Client: My target is the HTH-type transcriptional regulator CymR from Bacillota: MKISTKGRYGLMLMVDLAAGDGKTPTSLKTVAERQSLSEHYLEQLIAPLRNAGLVKSIRGAYGGYILARPKTEITVKDIILTLEGPLTLVDQDVEDGLDELWDRLRQAILSVMESVTLQDLVDMKHRSEGTYMFYI

The starting design is an 86-residue minibinder: SELRKRLIDEYFDGREAAVNARFERQMQGLYAKVKARRAADGEPDTGESMADLVNSDPDLRAERDRLADEYADAIEKVKRDRKAAQ

Modelled complex:
Amino acid sequence: MKISTKGRYGLMLMVDLAAGDGKTPTSLKTVAERQSLSEHYLEQLIAPLRNAGLVKSIRGAYGGYILARPKTEITVKDIILTLEGPLTLVDQDVEDGLDELWDRLRQAILSVMESVTLQDLVDMKHRSEGTYMFYI
Amino acid sequence: SELRKRLIDEYFDGREAAVNARFERQMQGLYAKVKARRAADGEPDTGESMADLVNSDPDLRAERDRLADEYADAIEKVKRDRKAAQ
Repeated sequence: MKISTKGRYGLMLMVDLAAGDGKTPTSLKTVAERQSLSEHYLEQLIAPLRNAGLVKSIRGAYGGYILARPKTEITVKDIILTLEGPLTLVDQDVEDGLDELWDRLRQAILSVMESVTLQDLVDMKHRSEGTYMFYI
Repeated sequence: SELRKRLIDEYFDGREAAVNARFERQMQGLYAKVKARRAADGEPDTGESMADLVNSDPDLRAERDRLADEYADAIEKVKRDRKAAQ
């Protein structure tokens, strides 16, 4: 199983929004500049995230997006399933008699994704950046 | 050297811009299809975003998803190539 580029960019988008103060909206133009991505591509990611209640839009000249829920309550599972849909380890038409194996693996992966919050991702990224900055 | 780093950045900035611009043109074309269909069908402007309207139409949604996947692969390749050149 492989997390798609869409899923990874979606996680990066959510981490970018979560790194702010939670009150100041972040425009997609600003995220696009930070991530070196198309604003139209980010718009495609943000739409399902907004519809799932993970982000909300703020109207106006200084509008943008903020998290709709605390970053300690948003999980990697929430983001990945919203963007990727149901997790599938084998093709739907496979009949190998091993359905229980594939279900157990899928549940283990989902369990890990549910145990990691967006706050945890922010902390992971900060540790990585701090480690890099202190290596001379 | 500083010159070498600058030339690498300029080259890959150009490649990124080209990939982004292509996707922007493709998405504008898709949005034009949505607008033309709604005008031909006499549907009122409901204030929905173009992204939402594309999502509600299965064949336009599939086309958007294909274009977005191609974009994601292309831009990821540019980013990977930049890292390899540095």

How does it sit on the target?

Consultant: The structures and binding effects discussed here are all computed predictions, not laboratory measurements. On binder helix 1, F23 lies against target S38, H40 and Y41, while E24, M27 and Y31 gather around target H40. On helix 2, D52 pairs with target R50. Helix 3 runs from R64, against target Q44, past target Y41 to E76, which reaches target R8 and Y9, and K79, beside target S36.

Client: What does Y to H at position 31 do?

Consultant: Binder Y31 rests on target H40. Predicted affinity falls sharply, and the mutant has no reliable placement. The smaller, more polar ring may cover that histidine less well.

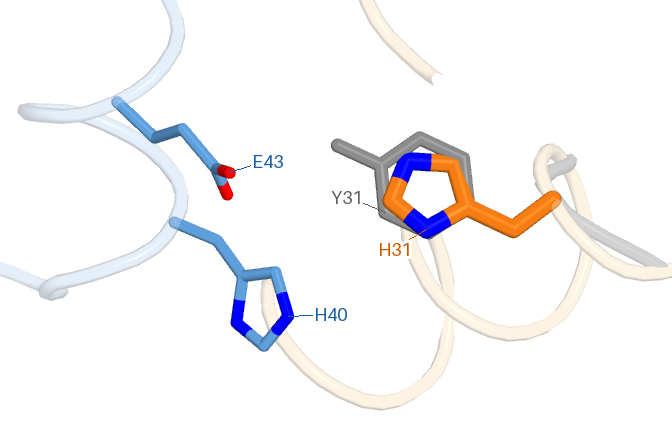
Y to H at position 31, overlaid on the earlier pose, with the old side chain gray, the new one orange and target H40 and E43 blue. The close-ups each come from a single predicted structure, whose polar contacts are dashed; the text follows the consensus of the predictions, so the two can differ.

Client: And D to N at position 52?

Consultant: Binder D52 forms a salt bridge with target R50. The mutant ranks lower, and its pose is uncertain. Asparagine is similar in size but neutral, which suggests that the charge matters.

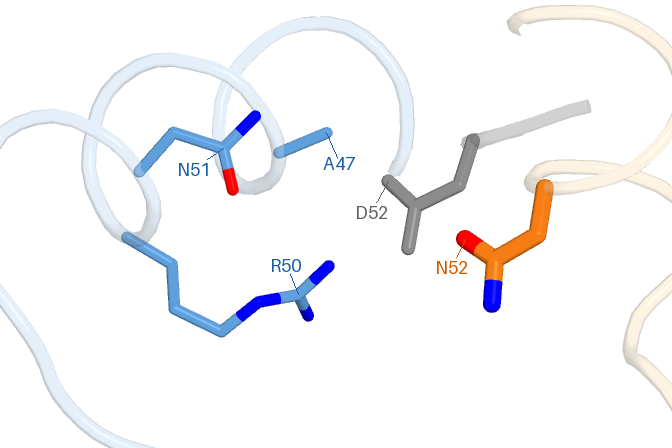
D to N at position 52, with target A47, R50 and N51.

Client: What about A to E at position 72?

Consultant: Binder A72 sits against target T5 and Y41. This is a large predicted loss, with no dependable pose. A long, charged side chain probably fits poorly where a methyl group sat.

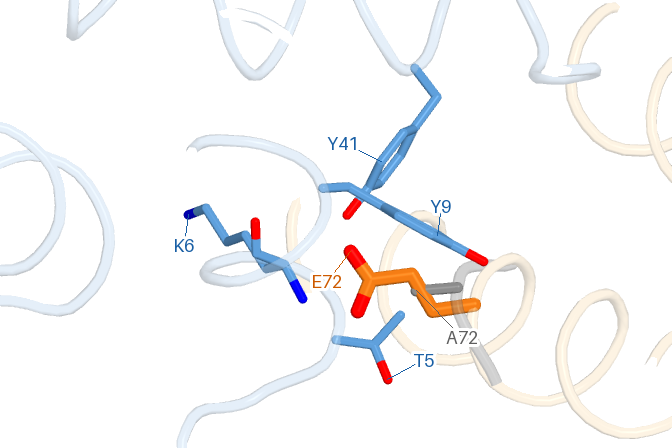
A to E at position 72, overlaid on the earlier pose, with target T5, K6, Y9 and Y41.

Client: How does A to M at position 68 fare?

Consultant: Binder A68 touches target Y41. Predicted affinity rises, making this the best design so far. Methionine reaches target K6, Y41, Q44 and L45, probably filling space that alanine left empty. Binder M27 also moves from target H40 to Q44, and binder Y31 gains a hydrogen bond to that glutamine.

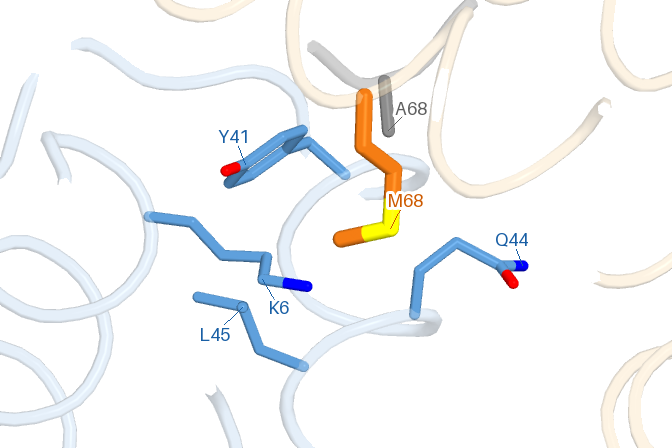
A to M at position 68, with target K6, Y41, Q44 and L45.

Client: With M68 kept, what about F to Y at position 23?

Consultant: Binder F23 lies against target H40 and Y41. The mutation is expected to hurt. Tyrosine touches the same residues, so the contacts don't explain the loss, though its hydroxyl may be awkward to accommodate.

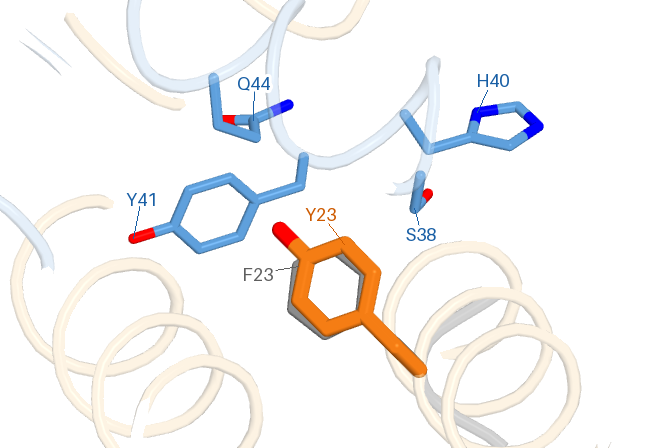
F to Y at position 23, with target S38, H40, Y41 and Q44.

Client: And F to L at position 23?

Consultant: This removes the ring facing target H40 and Y41, and the mutant ranks far lower. No convincing pose emerges. Leucine presumably cannot match a flat aromatic face against those two rings.

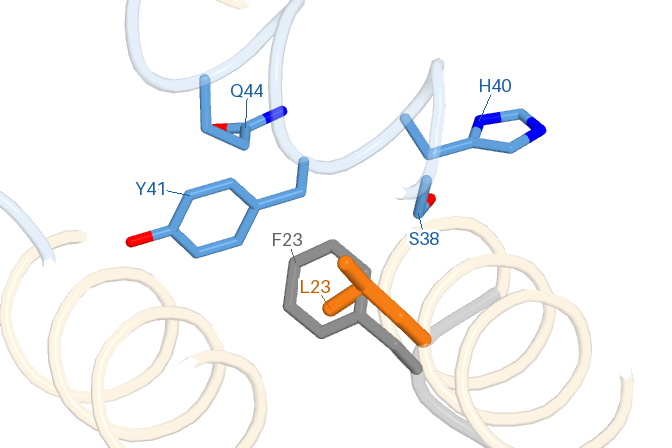
F to L at position 23, overlaid on the earlier pose, with target S38, H40, Y41 and Q44.

Client: What happens with Q to D at position 28?

Consultant: Binder Q28 has no consistent contact with the target. The result is a large predicted gain, so D28 joins M68 in the best design so far. The aspartate hydrogen-bonds to target H40, while binder E24 gains hydrogen bonds to target S38 and the backbone of E39 and H40. The short carboxylate may hold the histidine in a way that lets this network form.

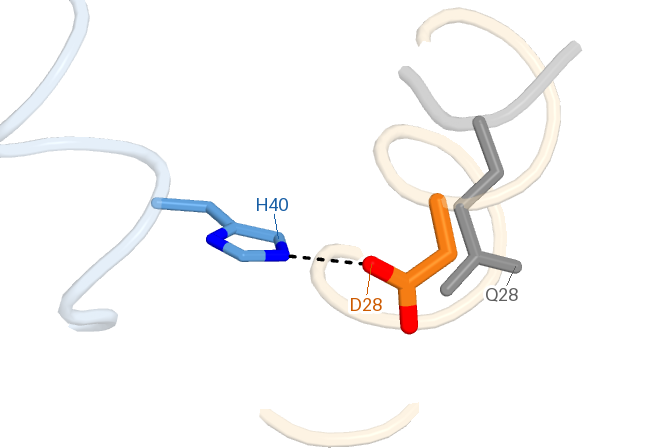
Q to D at position 28, with target H40.

Client: What about M to S at position 68?

Consultant: Binder M68 now contacts target K6, Y41 and Q44. Predicted affinity falls steeply. The binder adopts a different pose, with serine hydrogen-bonding to target S38. As the comparison with alanine suggested, a long nonpolar side chain seems to help seat this helix.

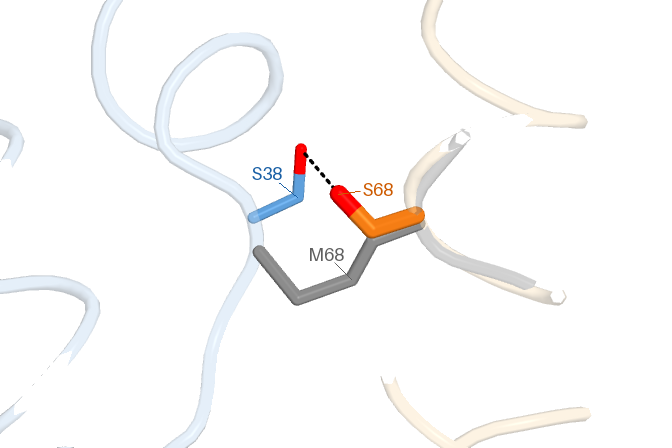
M to S at position 68, with the old binder overlaid on the new pose beside target S38.

Client: And A to L at position 72?

Consultant: In the best design so far, A72 touches target T5. Leucine is predicted to impair binding, even though it reaches target T5, K6, Y9 and Y41. Together with the glutamate result, this suggests a tight spot where extra contact means crowding.

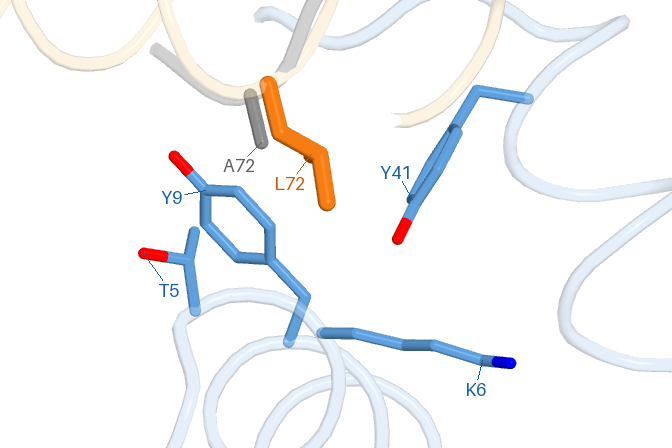
A to L at position 72, with target T5, K6, Y9 and Y41.

Client: What does N to D at position 20 do?

Consultant: Binder N20 leans on target S38. The mutant ranks far lower. Aspartate still touches that serine, but the pose shifts and binder E24 loses its hydrogen bonds to target S38, E39 and H40. A negative charge one helical turn from E24 may disturb that network.

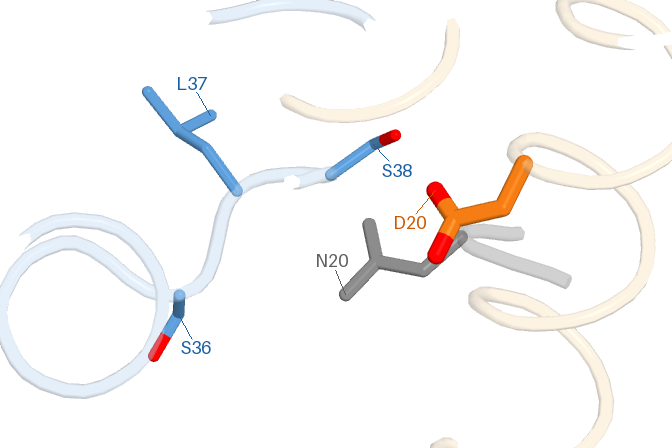
N to D at position 20, with target S36, L37 and S38.

Client: How about D to W at position 52?

Consultant: Binder D52 has its salt bridge to target R50 and now a hydrogen bond to target N51. The predicted loss is large. Tryptophan merely rests against N51, so, as with asparagine, losing the charge pair is a likely cause.

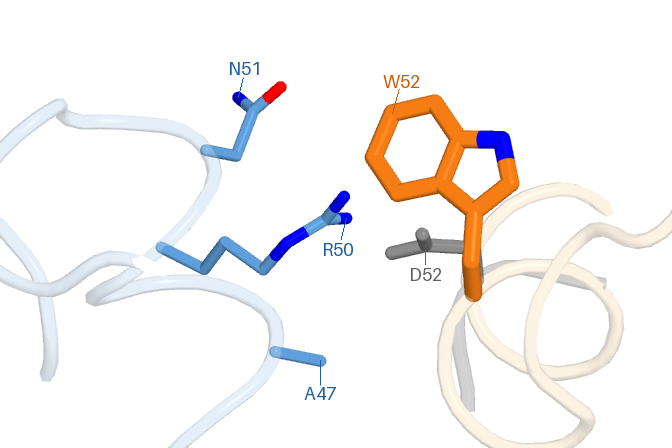
D to W at position 52, with target A47, R50 and N51.

Client: And D to Y at position 57?

Consultant: Binder D57 lies in a loop, without lasting target contact. Predicted affinity is essentially unchanged, and D57 stays. Tyrosine doesn't engage the target either, which probably explains why.

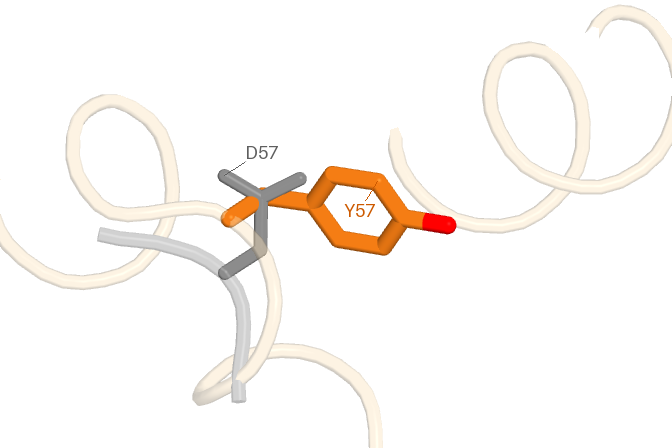
D to Y at position 57, with no target residue near enough to draw.

Client: What about I to A at position 75?

Consultant: Binder I75 only grazes target Y9 and L37. The mutant ranks about level and isn't carried forward. Alanine still brushes Y9, and binder Y71 picks up contact with L37, so the isoleucine's bulk seems to contribute little.

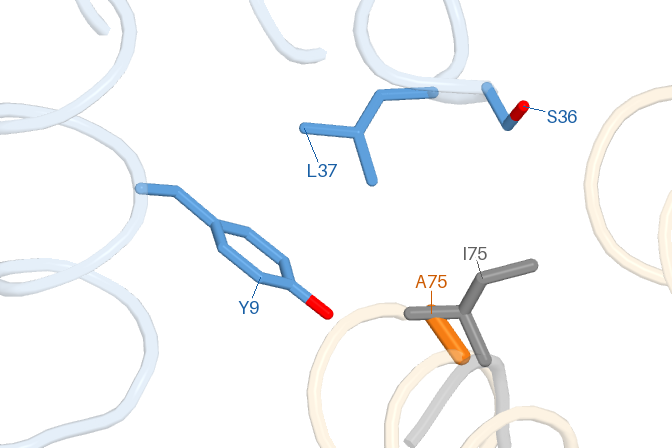
I to A at position 75, with target Y9, S36 and L37.

Client: How does F to I at position 23 compare?

Consultant: Binder F23 here covers target S38, H40 and Y41. The mutation is expected to hurt badly. Isoleucine only skims S38 and H40 and misses Y41, and new contacts elsewhere don't compensate. Again, the phenyl ring appears to fit best.

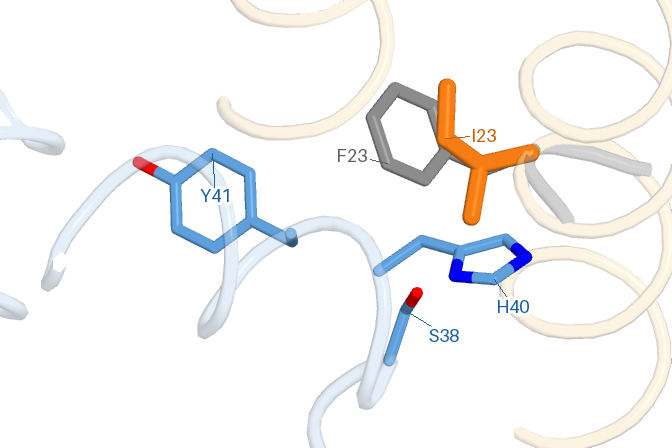
F to I at position 23, with target S38, H40 and Y41.

Client: And E to T at position 16?

Consultant: Binder E16, on helix 1, makes only glancing contact with target S36. The mutant ranks higher and becomes the best design so far. Threonine settles against S36, while binder N20 gains contact with target L37 and hydrogen bonds to the backbone of target S36 and S38. The shorter, neutral side chain may let the helix approach this loop more closely.

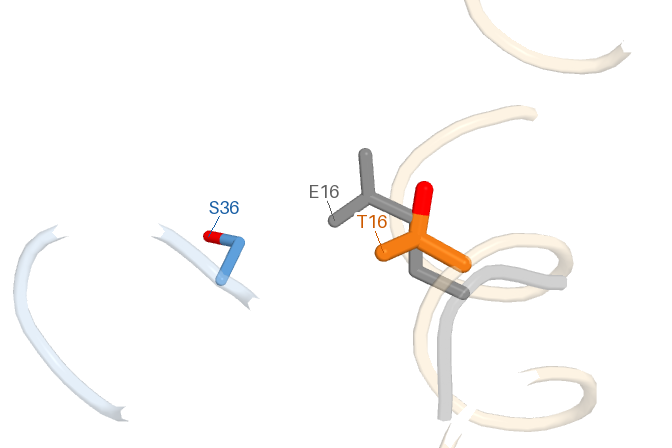
E to T at position 16, with target S36.

Client: What about E to Y at position 76?

Consultant: Binder E76 touches target T5, forms a salt bridge with target R8 and hydrogen-bonds to target Y9. Predicted affinity falls. Tyrosine makes no stable target contact, probably because this polar site calls for a carboxylate.

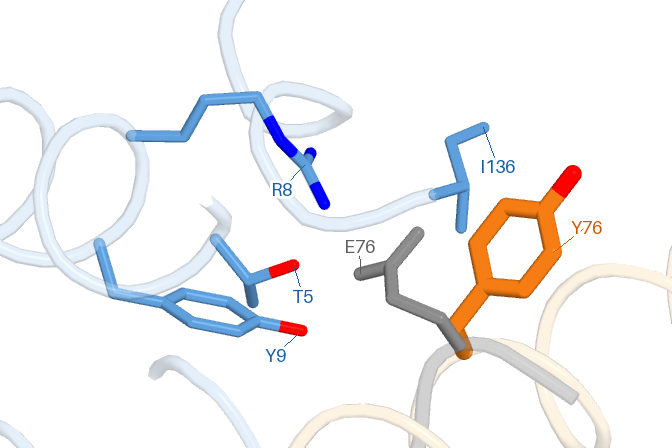
E to Y at position 76, with target T5, R8, Y9 and I136.

Client: Which design is best overall?

Consultant: The one combining E to T at position 16, Q to D at position 28 and A to M at position 68. It ranks far higher than the start, and its interface is predicted with confidence. Its sequence is: SELRKRLIDEYFDGRTAAVNARFERQMDGLYAKVKARRAADGEPDTGESMADLVNSDPDLRAERDRLMDEYADAIEKVKRDRKAAQ

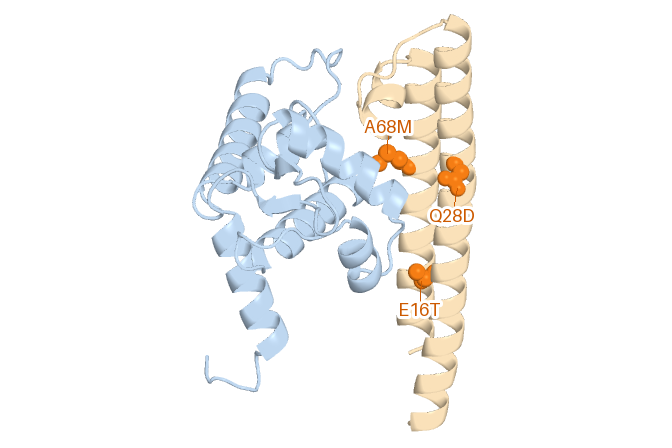
The final complex, with the target pale blue, the binder pale orange and the side chains that differ from the start as orange spheres.

Client: So what does this target want from a binder?

Consultant: The predictions favor a close fit around target H40, Y41 and Q44, supplied by phenylalanine at binder position 23, tyrosine at 31 and a long nonpolar side chain such as methionine at 68. Around that core they favor precisely placed polar groups: binder D28 at target H40, E24 along target S38 to H40, and neutral N20 and compact T16 beside the target loop from S36 to S38. Acidic residues at binder positions 52 and 76 pair with target R50 and R8, respectively.

They argue against removing those acids, putting a negative charge at binder position 20, enlarging A72, shrinking M68 or replacing the rings at 23 and 31. Binder positions 57 and 75 look more tolerant, though each judgment rests on a single mutant.